# A nanobody against a helical face of a DUF488 protein

A surface that mixes hydrocarbon with charge poses a chemical problem: a binder must cover the greasy side chains without stripping water from charged groups it cannot pair. The target here, a bacterial DUF488 domain-containing protein, offered such a surface. All structures and binding effects came from computation, and none was measured.

Target sequence: MRIYTIGFSKKSAEQFFGLLQNNNVTKLIDVRLNTQSQLSGFAKGRDLAYFLKKICNIEYKHFPELAPSKELLNDYRKKFITWEEYVIIYNSLISKRNKLQSFQVEHFVNACLLCSEATPEQCHRRLAAEFLAEFDSRLEIIHL

Starting nanobody: EVQLVESGGGLVQAGGSLRLSCVASGIILEDHVMAWYRQPPGNERDWVATIDDPYTAYADSVKGRFTVSRDNAKNTLYLQMNSLEPEDTATYYCWDYNSRIWGQGTLVTVSS

The two are predicted to dock like this:
Amino acid sequence: MRIYTIGFSKKSAEQFFGLLQNNNVTKLIDVRLNTQSQLSGFAKGRDLAYFLKKICNIEYKHFPELAPSKELLNDYRKKFITWEEYVIIYNSLISKRNKLQSFQVEHFVNACLLCSEATPEQCHRRLAAEFLAEFDSRLEIIHL
Amino acid sequence: EVQLVESGGGLVQAGGSLRLSCVASGIILEDHVMAWYRQPPGNERDWVATIDDPYTAYADSVKGRFTVSRDNAKNTLYLQMNSLEPEDTATYYCWDYNSRIWGQGTLVTVSS
Repeated sequence: MRIYTIGFSKKSAEQFFGLLQNNNVTKLIDVRLNTQSQLSGFAKGRDLAYFLKKICNIEYKHFPELAPSKELLNDYRKKFITWEEYVIIYNSLISKRNKLQSFQVEHFVNACLLCSEATPEQCHRRLAAEFLAEFDSRLEIIHL
Repeated sequence: EVQLVESGGGLVQAGGSLRLSCVASGIILEDHVMAWYRQPPGNERDWVATIDDPYTAYADSVKGRFTVSRDNAKNTLYLQMNSLEPEDTATYYCWDYNSRIWGQGTLVTVSS
């Protein structure tokens, strides 16, 4: 069982959609706080959903329950907190959001978590994938 | 009003231990992300440790020597500092991430 992550920064549309196709991703789960960013034209939420369907036959879903809060994101971008502090606050945040219901791991099998960053090392998409993998040790994380 | 009051600072020899306390009022400490920072003389504040149960994190310079904890019944945050080094000399501050409130600080001096 696999879960994927991907970022759109520093990728062409060809590279981005090709990675999703070549790995047989069935669903893109957008964990960004703001999906209407102007950074990459193909990554605007409504347009992205259309391109995923037409190019890859991939479902799109925005899942803000795995996004950072606006405060956390701003604090990190402004350098008020370190990445290590970000990790603690983010993990606490999503565990509290998930208190009243479990994540259903089946919904994330062969899915790909999306955020903007080019690499996963300092990106919440990695933390989100690691959180989901705690529910089922068979879930292998693959960063695209 | 949110208030954070640190105590437990003082002069200690290298290799020694201290426990700092931060008593909170105006918040339920258990519900907040709490942290310790320190400001060495003539320098900026540096992050030391953060707690939001069950999660804790530490700066590399203090890992294995310092432990952050809290007593929710006393609404108090602690920093247990072991194996103190002269480089740990600083004013230590309690910080509530959620309210953005700092304590007044408590001075720790570690002598050689």

Residues are numbered sequentially along each chain, without an antibody numbering scheme. Each round made changes to the incumbent, the best binder so far.

## The helical face and its acidic edge

The binder began with Val33, Thr50, Tyr55 and Ala57 against the target's Ile88 and Ile89. Its Tyr37 and Trp47 met the target's Glu85, its Asp52 reached Ser92 and Lys96, and its Tyr97 and Arg100 shared Asp75.

In round 1, when Tyr55 to His and Tyr97 to Phe were introduced, predicted affinity fell. Tyr55 had covered the target's Ile88, Asn91 and Ser92, while Tyr97 had hydrogen-bonded to Asp75, which phenylalanine cannot do. The variant found no reliable pose, and neither change could be blamed alone.

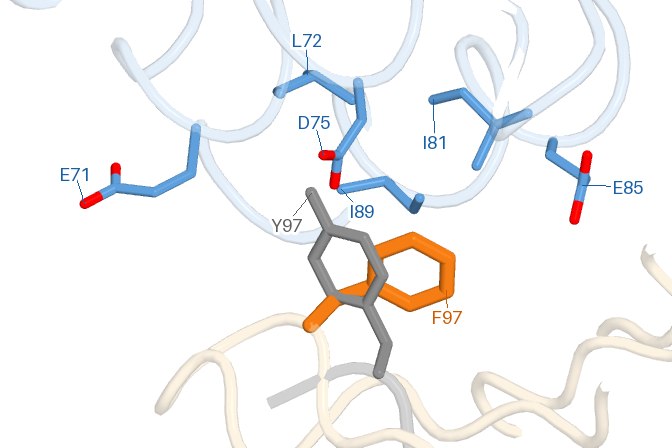
Tyr97 to Phe near the target's Asp75 and Ile89, with the old side chain gray, the new one orange and target residues blue. The close-ups each come from a single predicted structure, whose polar contacts are dashed; the text follows the consensus of the predictions, so the two can differ.

In round 2, the computed effect of Tyr55 to Lys with Arg100 to Ile was a reduction in binding. The pair replaced a packing ring with a flexible cation and removed a salt bridge to the target's Asp75. No convincing complex emerged.

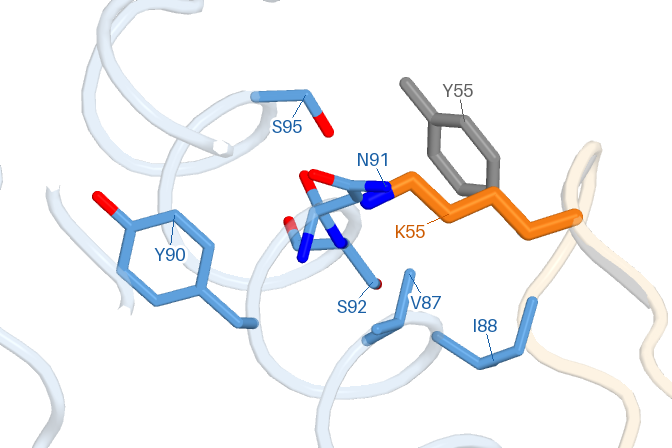
Tyr55 to Lys, laid onto the earlier pose, near the target's Ile88, Asn91 and Ser92.

In round 3, with Tyr97 to Arg applied, modelled binding went down. Arginine could in principle pair with the target's Asp75, but this variant had no dependable placement, so contacts offered no explanation.

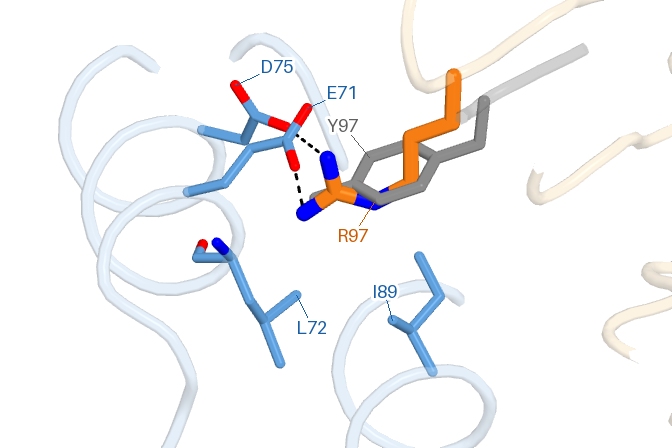
Tyr97 to Arg near the target's Asp75 and Ile89.

## CDR1 and CDR2 against the isoleucines

Carrying Val33 to Thr, the binder of round 4 was predicted to be stronger and became the incumbent. Threonine resembles valine in shape, with a hydroxyl replacing one methyl. Both rested against the target's Ile89, leaving the gain unexplained.

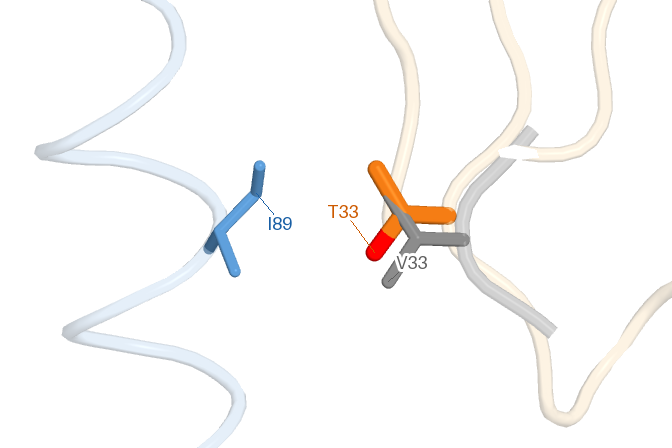
Val33 to Thr beside the target's Ile89.

Round 5's Thr56 to Ile and Ala57 to Gly amounted to a predicted gain, and both were kept. Position 56 only grazed the target's Ile88 before and after, while position 57 largely withdrew from it. The binder's Tyr55 gained contact with the target's Ser95, and its Trp47 lost a hydrogen bond to Glu85. Glycine may have let the loop settle differently, though neither change was tested alone.

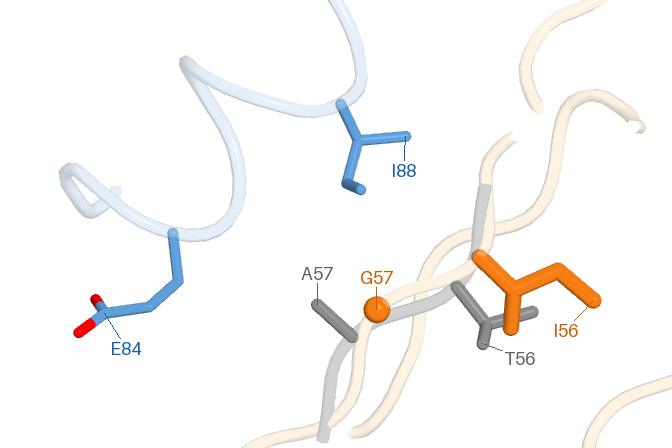
Thr56 to Ile and Ala57 to Gly near the target's Glu84 and Ile88.

When round 6 introduced Thr33 to Tyr and Tyr55 to Leu, predicted affinity fell sharply. Thr33 had by then only brushed the target's Ile89 and Ser92, whereas Tyr55 had lain across four target residues. No credible pose remained, perhaps through crowding at 33, lost coverage at 55, or both.

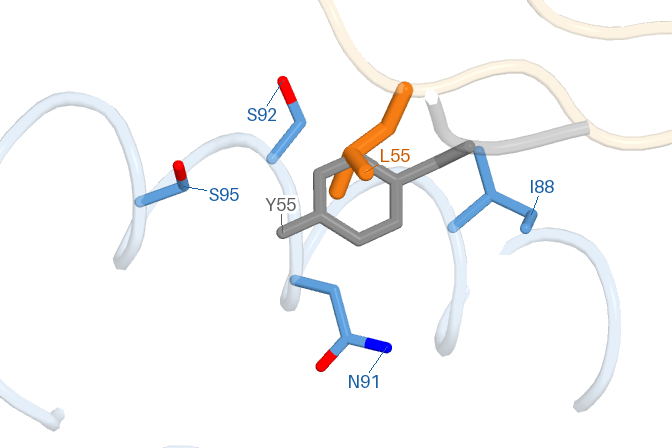
Tyr55 to Leu near the target's Ile88, Asn91, Ser92 and Ser95.

## The centre and flanks of the patch

In round 7, the computed effect of Gly57 to Ala with Tyr97 to Phe was a large reduction in binding. A methyl returned beside the target's Ile88, and the hydroxyl that had bonded to Asp75 disappeared. As with the earlier Phe97 variant, the binder could not be placed reliably.

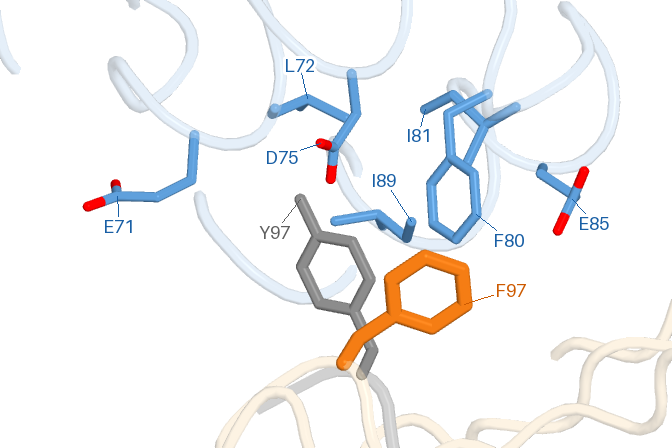
Tyr97 to Phe near the target's Asp75, Ile81 and Ile89.

With Tyr55 to Ser and Arg100 to Tyr applied in round 8, modelled binding went far down. Serine offered little of the ring's surface to the target's helix, and tyrosine offered no charge to its Asp75. The complex was too uncertain to separate these losses.

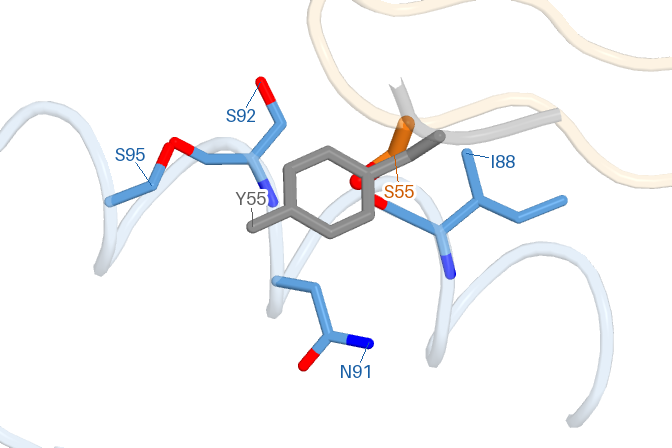
Tyr55 to Ser near the target's Ile88, Asn91, Ser92 and Ser95.

Carrying Thr33 to Phe alone, the binder of round 9 was expected to be much weaker. It lacked a settled pose, as the Tyr33 variant had. The space beside the target's Ile89 and Ser92 probably suited a small side chain better than a ring.

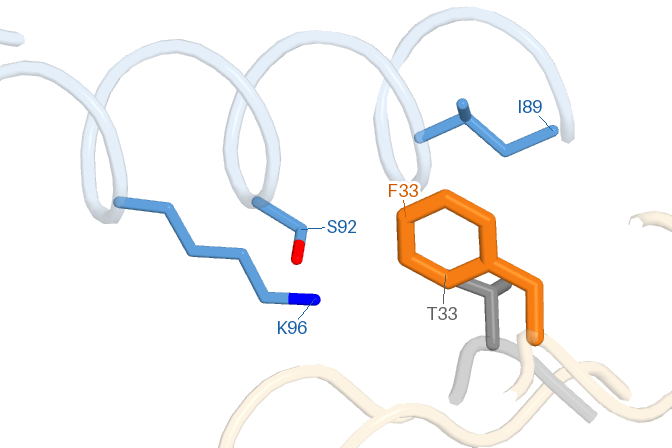
Thr33 to Phe near the target's Ile89, Ser92 and Lys96.

Round 10's Gly57 to Ala and Tyr97 to Asp were a heavy predicted loss. Besides restoring the methyl near the target's Ile88, they replaced a hydrogen-bond donor to its Asp75 with a like charge. Repulsion was plausible, but no trustworthy pose was available to show it.

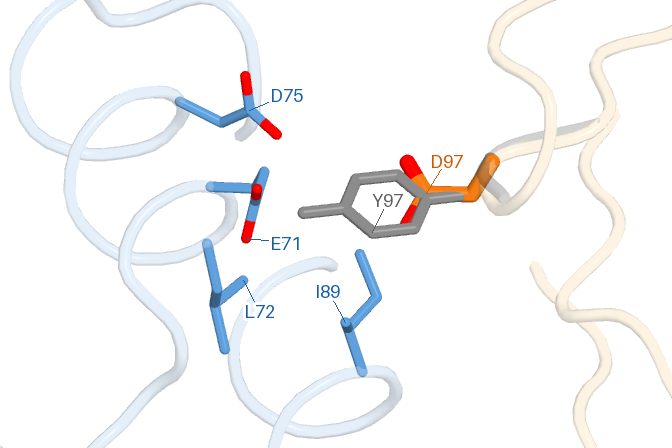
Tyr97 to Asp, laid onto the earlier pose, near the target's Asp75 and Ile89.

## CDR3 at the target's Asp75

When round 11 introduced Arg100 to Ser, predicted affinity dropped steeply. Short, neutral serine could not reproduce the salt bridge to the target's Asp75, and the binder lost its defined placement. This single change suggested that the bridge was an anchor.

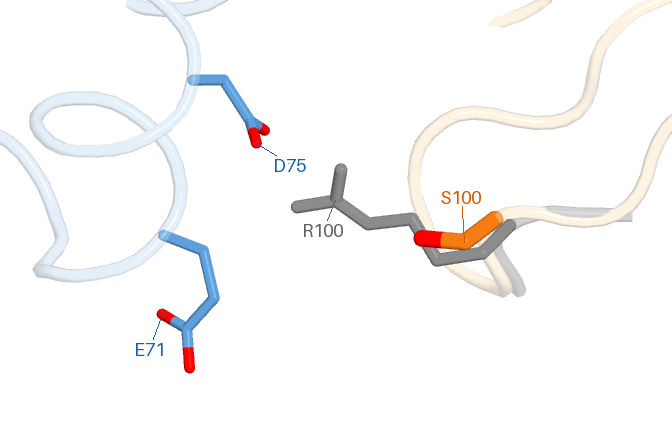
Arg100 to Ser near the target's Glu71 and Asp75.

In round 12, the computed effect of Met34 to Leu with Tyr97 to Arg was an improvement in binding, and the pair entered the incumbent. Arg97 replaced the hydrogen bond to the target's Asp75 with a salt bridge while still lying against Ile89. Position 34 made no lasting target contact with either residue. Elsewhere, the binder's Thr33 regained its packing on Ile89, and its Asp52 and Asp53 gained backbone hydrogen bonds with the target's Ser92.

The same arginine had lowered predicted binding in round 3. Its value therefore seemed to depend on Leu34, the changes already kept at 33, 56 and 57, or some combination.

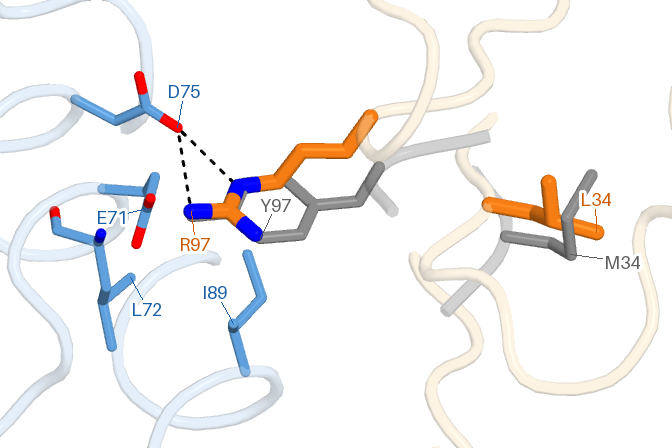
Tyr97 to Arg and Met34 to Leu, with the target's Asp75 and Ile89.

With Thr50 to His and Arg100 to Lys applied in round 13, modelled binding went down sharply, and no clear pose survived. Histidine put a polar ring where threonine had met the target's Ile88. Lysine kept the charge facing Asp75 but lacked arginine's forked hydrogen-bonding head. Either could have been responsible.

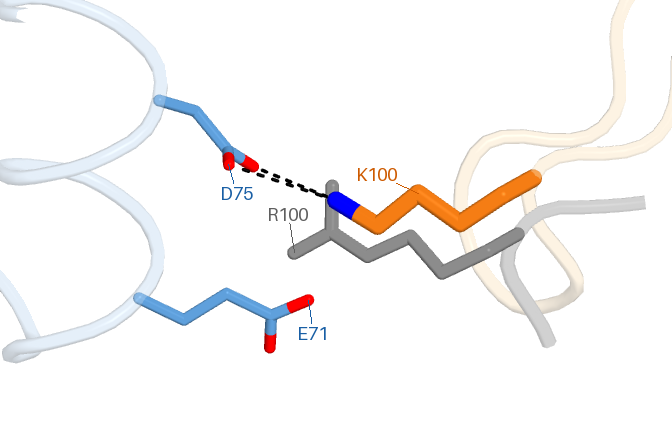
Arg100 to Lys near the target's Glu71 and Asp75.

Carrying Ile56 to Asn and Arg97 to Leu, the binder of round 14 was predicted to be far weaker. Position 56 still just skimmed the target's Ile88, but Leu97 gave up the salt bridge and only brushed Asp75, Ile81 and Ile89. That seemed the likelier cause, despite new contacts from the binder's Trp47 to Ile88 and its Thr50 to Glu85.

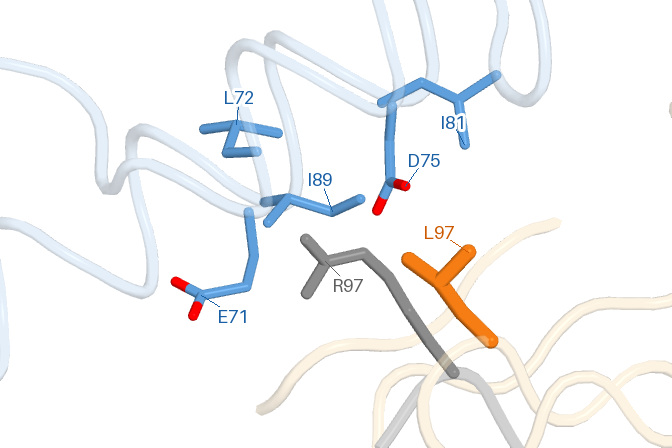
Arg97 to Leu near the target's Asp75, Ile81 and Ile89.

## CDR2 along the helix

Round 15's Thr50 to Leu and Tyr55 to Thr made little difference to predicted binding and were not kept. Leu50 extended its position's contact from the target's Ile88 to Glu85 and Ile89, and the binder's Trp47 also reached Ile88. Thr55 preserved tyrosine's packing on the target's Asn91 and Ser92 and hydrogen-bonded to the Ile88 backbone. The ring was thus dispensable here, although the changes may have offset each other.

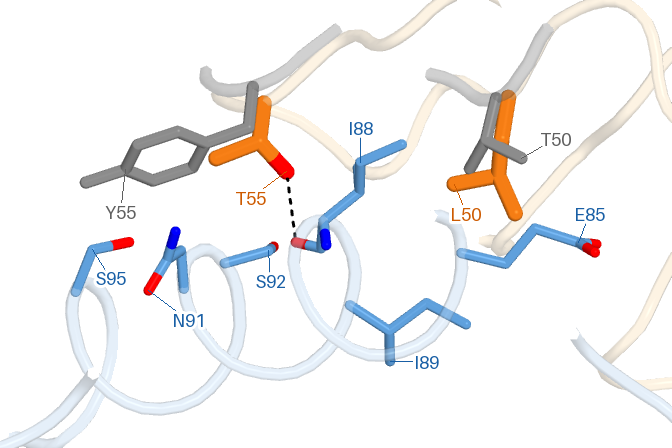
Thr50 to Leu and Tyr55 to Thr near the target's Glu85, Ile88, Ile89, Asn91 and Ser92.

When round 16 introduced Gly57 to Ala and Arg97 to Tyr, predicted affinity fell a long way. Both reversions added packing, Ala57 on the target's Ile88 and Tyr97 on Asp75 and Ile81, and the binder's Thr50 and Tyr55 gained contacts too. However, the salt bridge to Asp75 became a hydrogen bond, and the binder's Asp52 and Asp53 lost their backbone bonds to the target's Ser92, as did Asp53 to Lys96. Those polar links apparently outweighed the added packing.

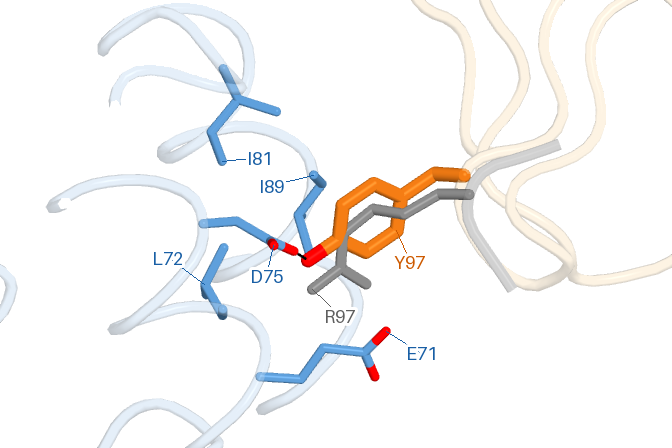
Arg97 to Tyr near the target's Asp75, Ile81 and Ile89.

In round 17, the computed effect of Asp53 to Ile with Ile56 to Leu was a reduction in binding. Ile53 retained the backbone bonds to the target's Ser92 and Lys96, position 56 stayed marginal to Ile88, and the binder's Trp47 gained contact there. The contacts did not explain the decline, though removing an acid near Lys96 may have contributed.

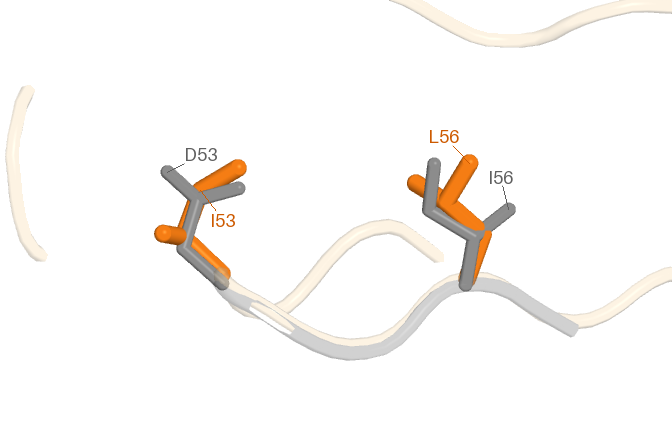
Asp53 to Ile and Ile56 to Leu, with no target residue close enough to be drawn.

With Thr50 to Arg and Asp53 to Leu applied in round 18, modelled binding went far down. A long cation replaced the threonine against the target's Ile88, and position 53 again lost its acid. Crowding was conceivable, but the pose was too doubtful to tell.

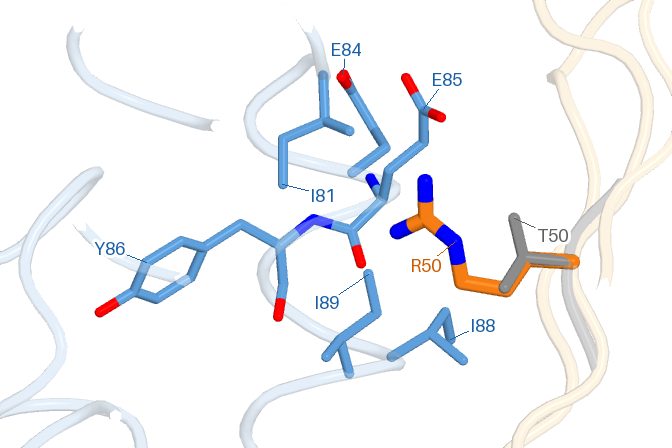
Thr50 to Arg, laid onto the earlier pose, near the target's Glu85, Ile88 and Ile89.

## The assembled interface

The best design came from round 12 and carried Val33 to Thr, Met34 to Leu, Thr56 to Ile, Ala57 to Gly and Tyr97 to Arg. It was predicted to bind far better than the starting nanobody, with moderate confidence in the modelled interface.

Final nanobody: EVQLVESGGGLVQAGGSLRLSCVASGIILEDHTLAWYRQPPGNERDWVATIDDPYIGYADSVKGRFTVSRDNAKNTLYLQMNSLEPEDTATYYCWDRNSRIWGQGTLVTVSS

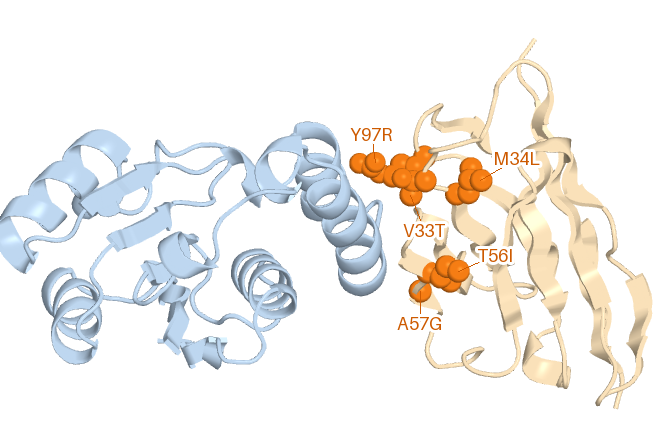
The whole final complex, with the target pale blue, the binder pale orange and side chains that differ from the start as orange spheres.

The predictions favored two binder arginines, at 97 and 100, paired with the target's Asp75, although Arg97 appeared only in an improved design alongside the other retained changes. Against the target's Ile88 and Ile89 they favored compact residues: threonine at 33, threonine or possibly leucine at 50, and Gly57 together with Ile56.

Along the target's Asn91 to Lys96, the favored binder kept Tyr55 for packing, with threonine tolerated alongside Leu50. It also kept Asp52 for a salt bridge to Lys96, and backbone hydrogen bonds from positions 52 and 53. Its Tyr37 and Trp47 met the target's Glu85, and its Trp95 lay against Ile81, but these were never varied.

The clearest things to avoid were a ring at binder position 33 and loss of Arg100. From paired changes alone, the predictions also argued against Phe, Leu or Asp at 97, His or Arg at 50, and hydrocarbon side chains at 53.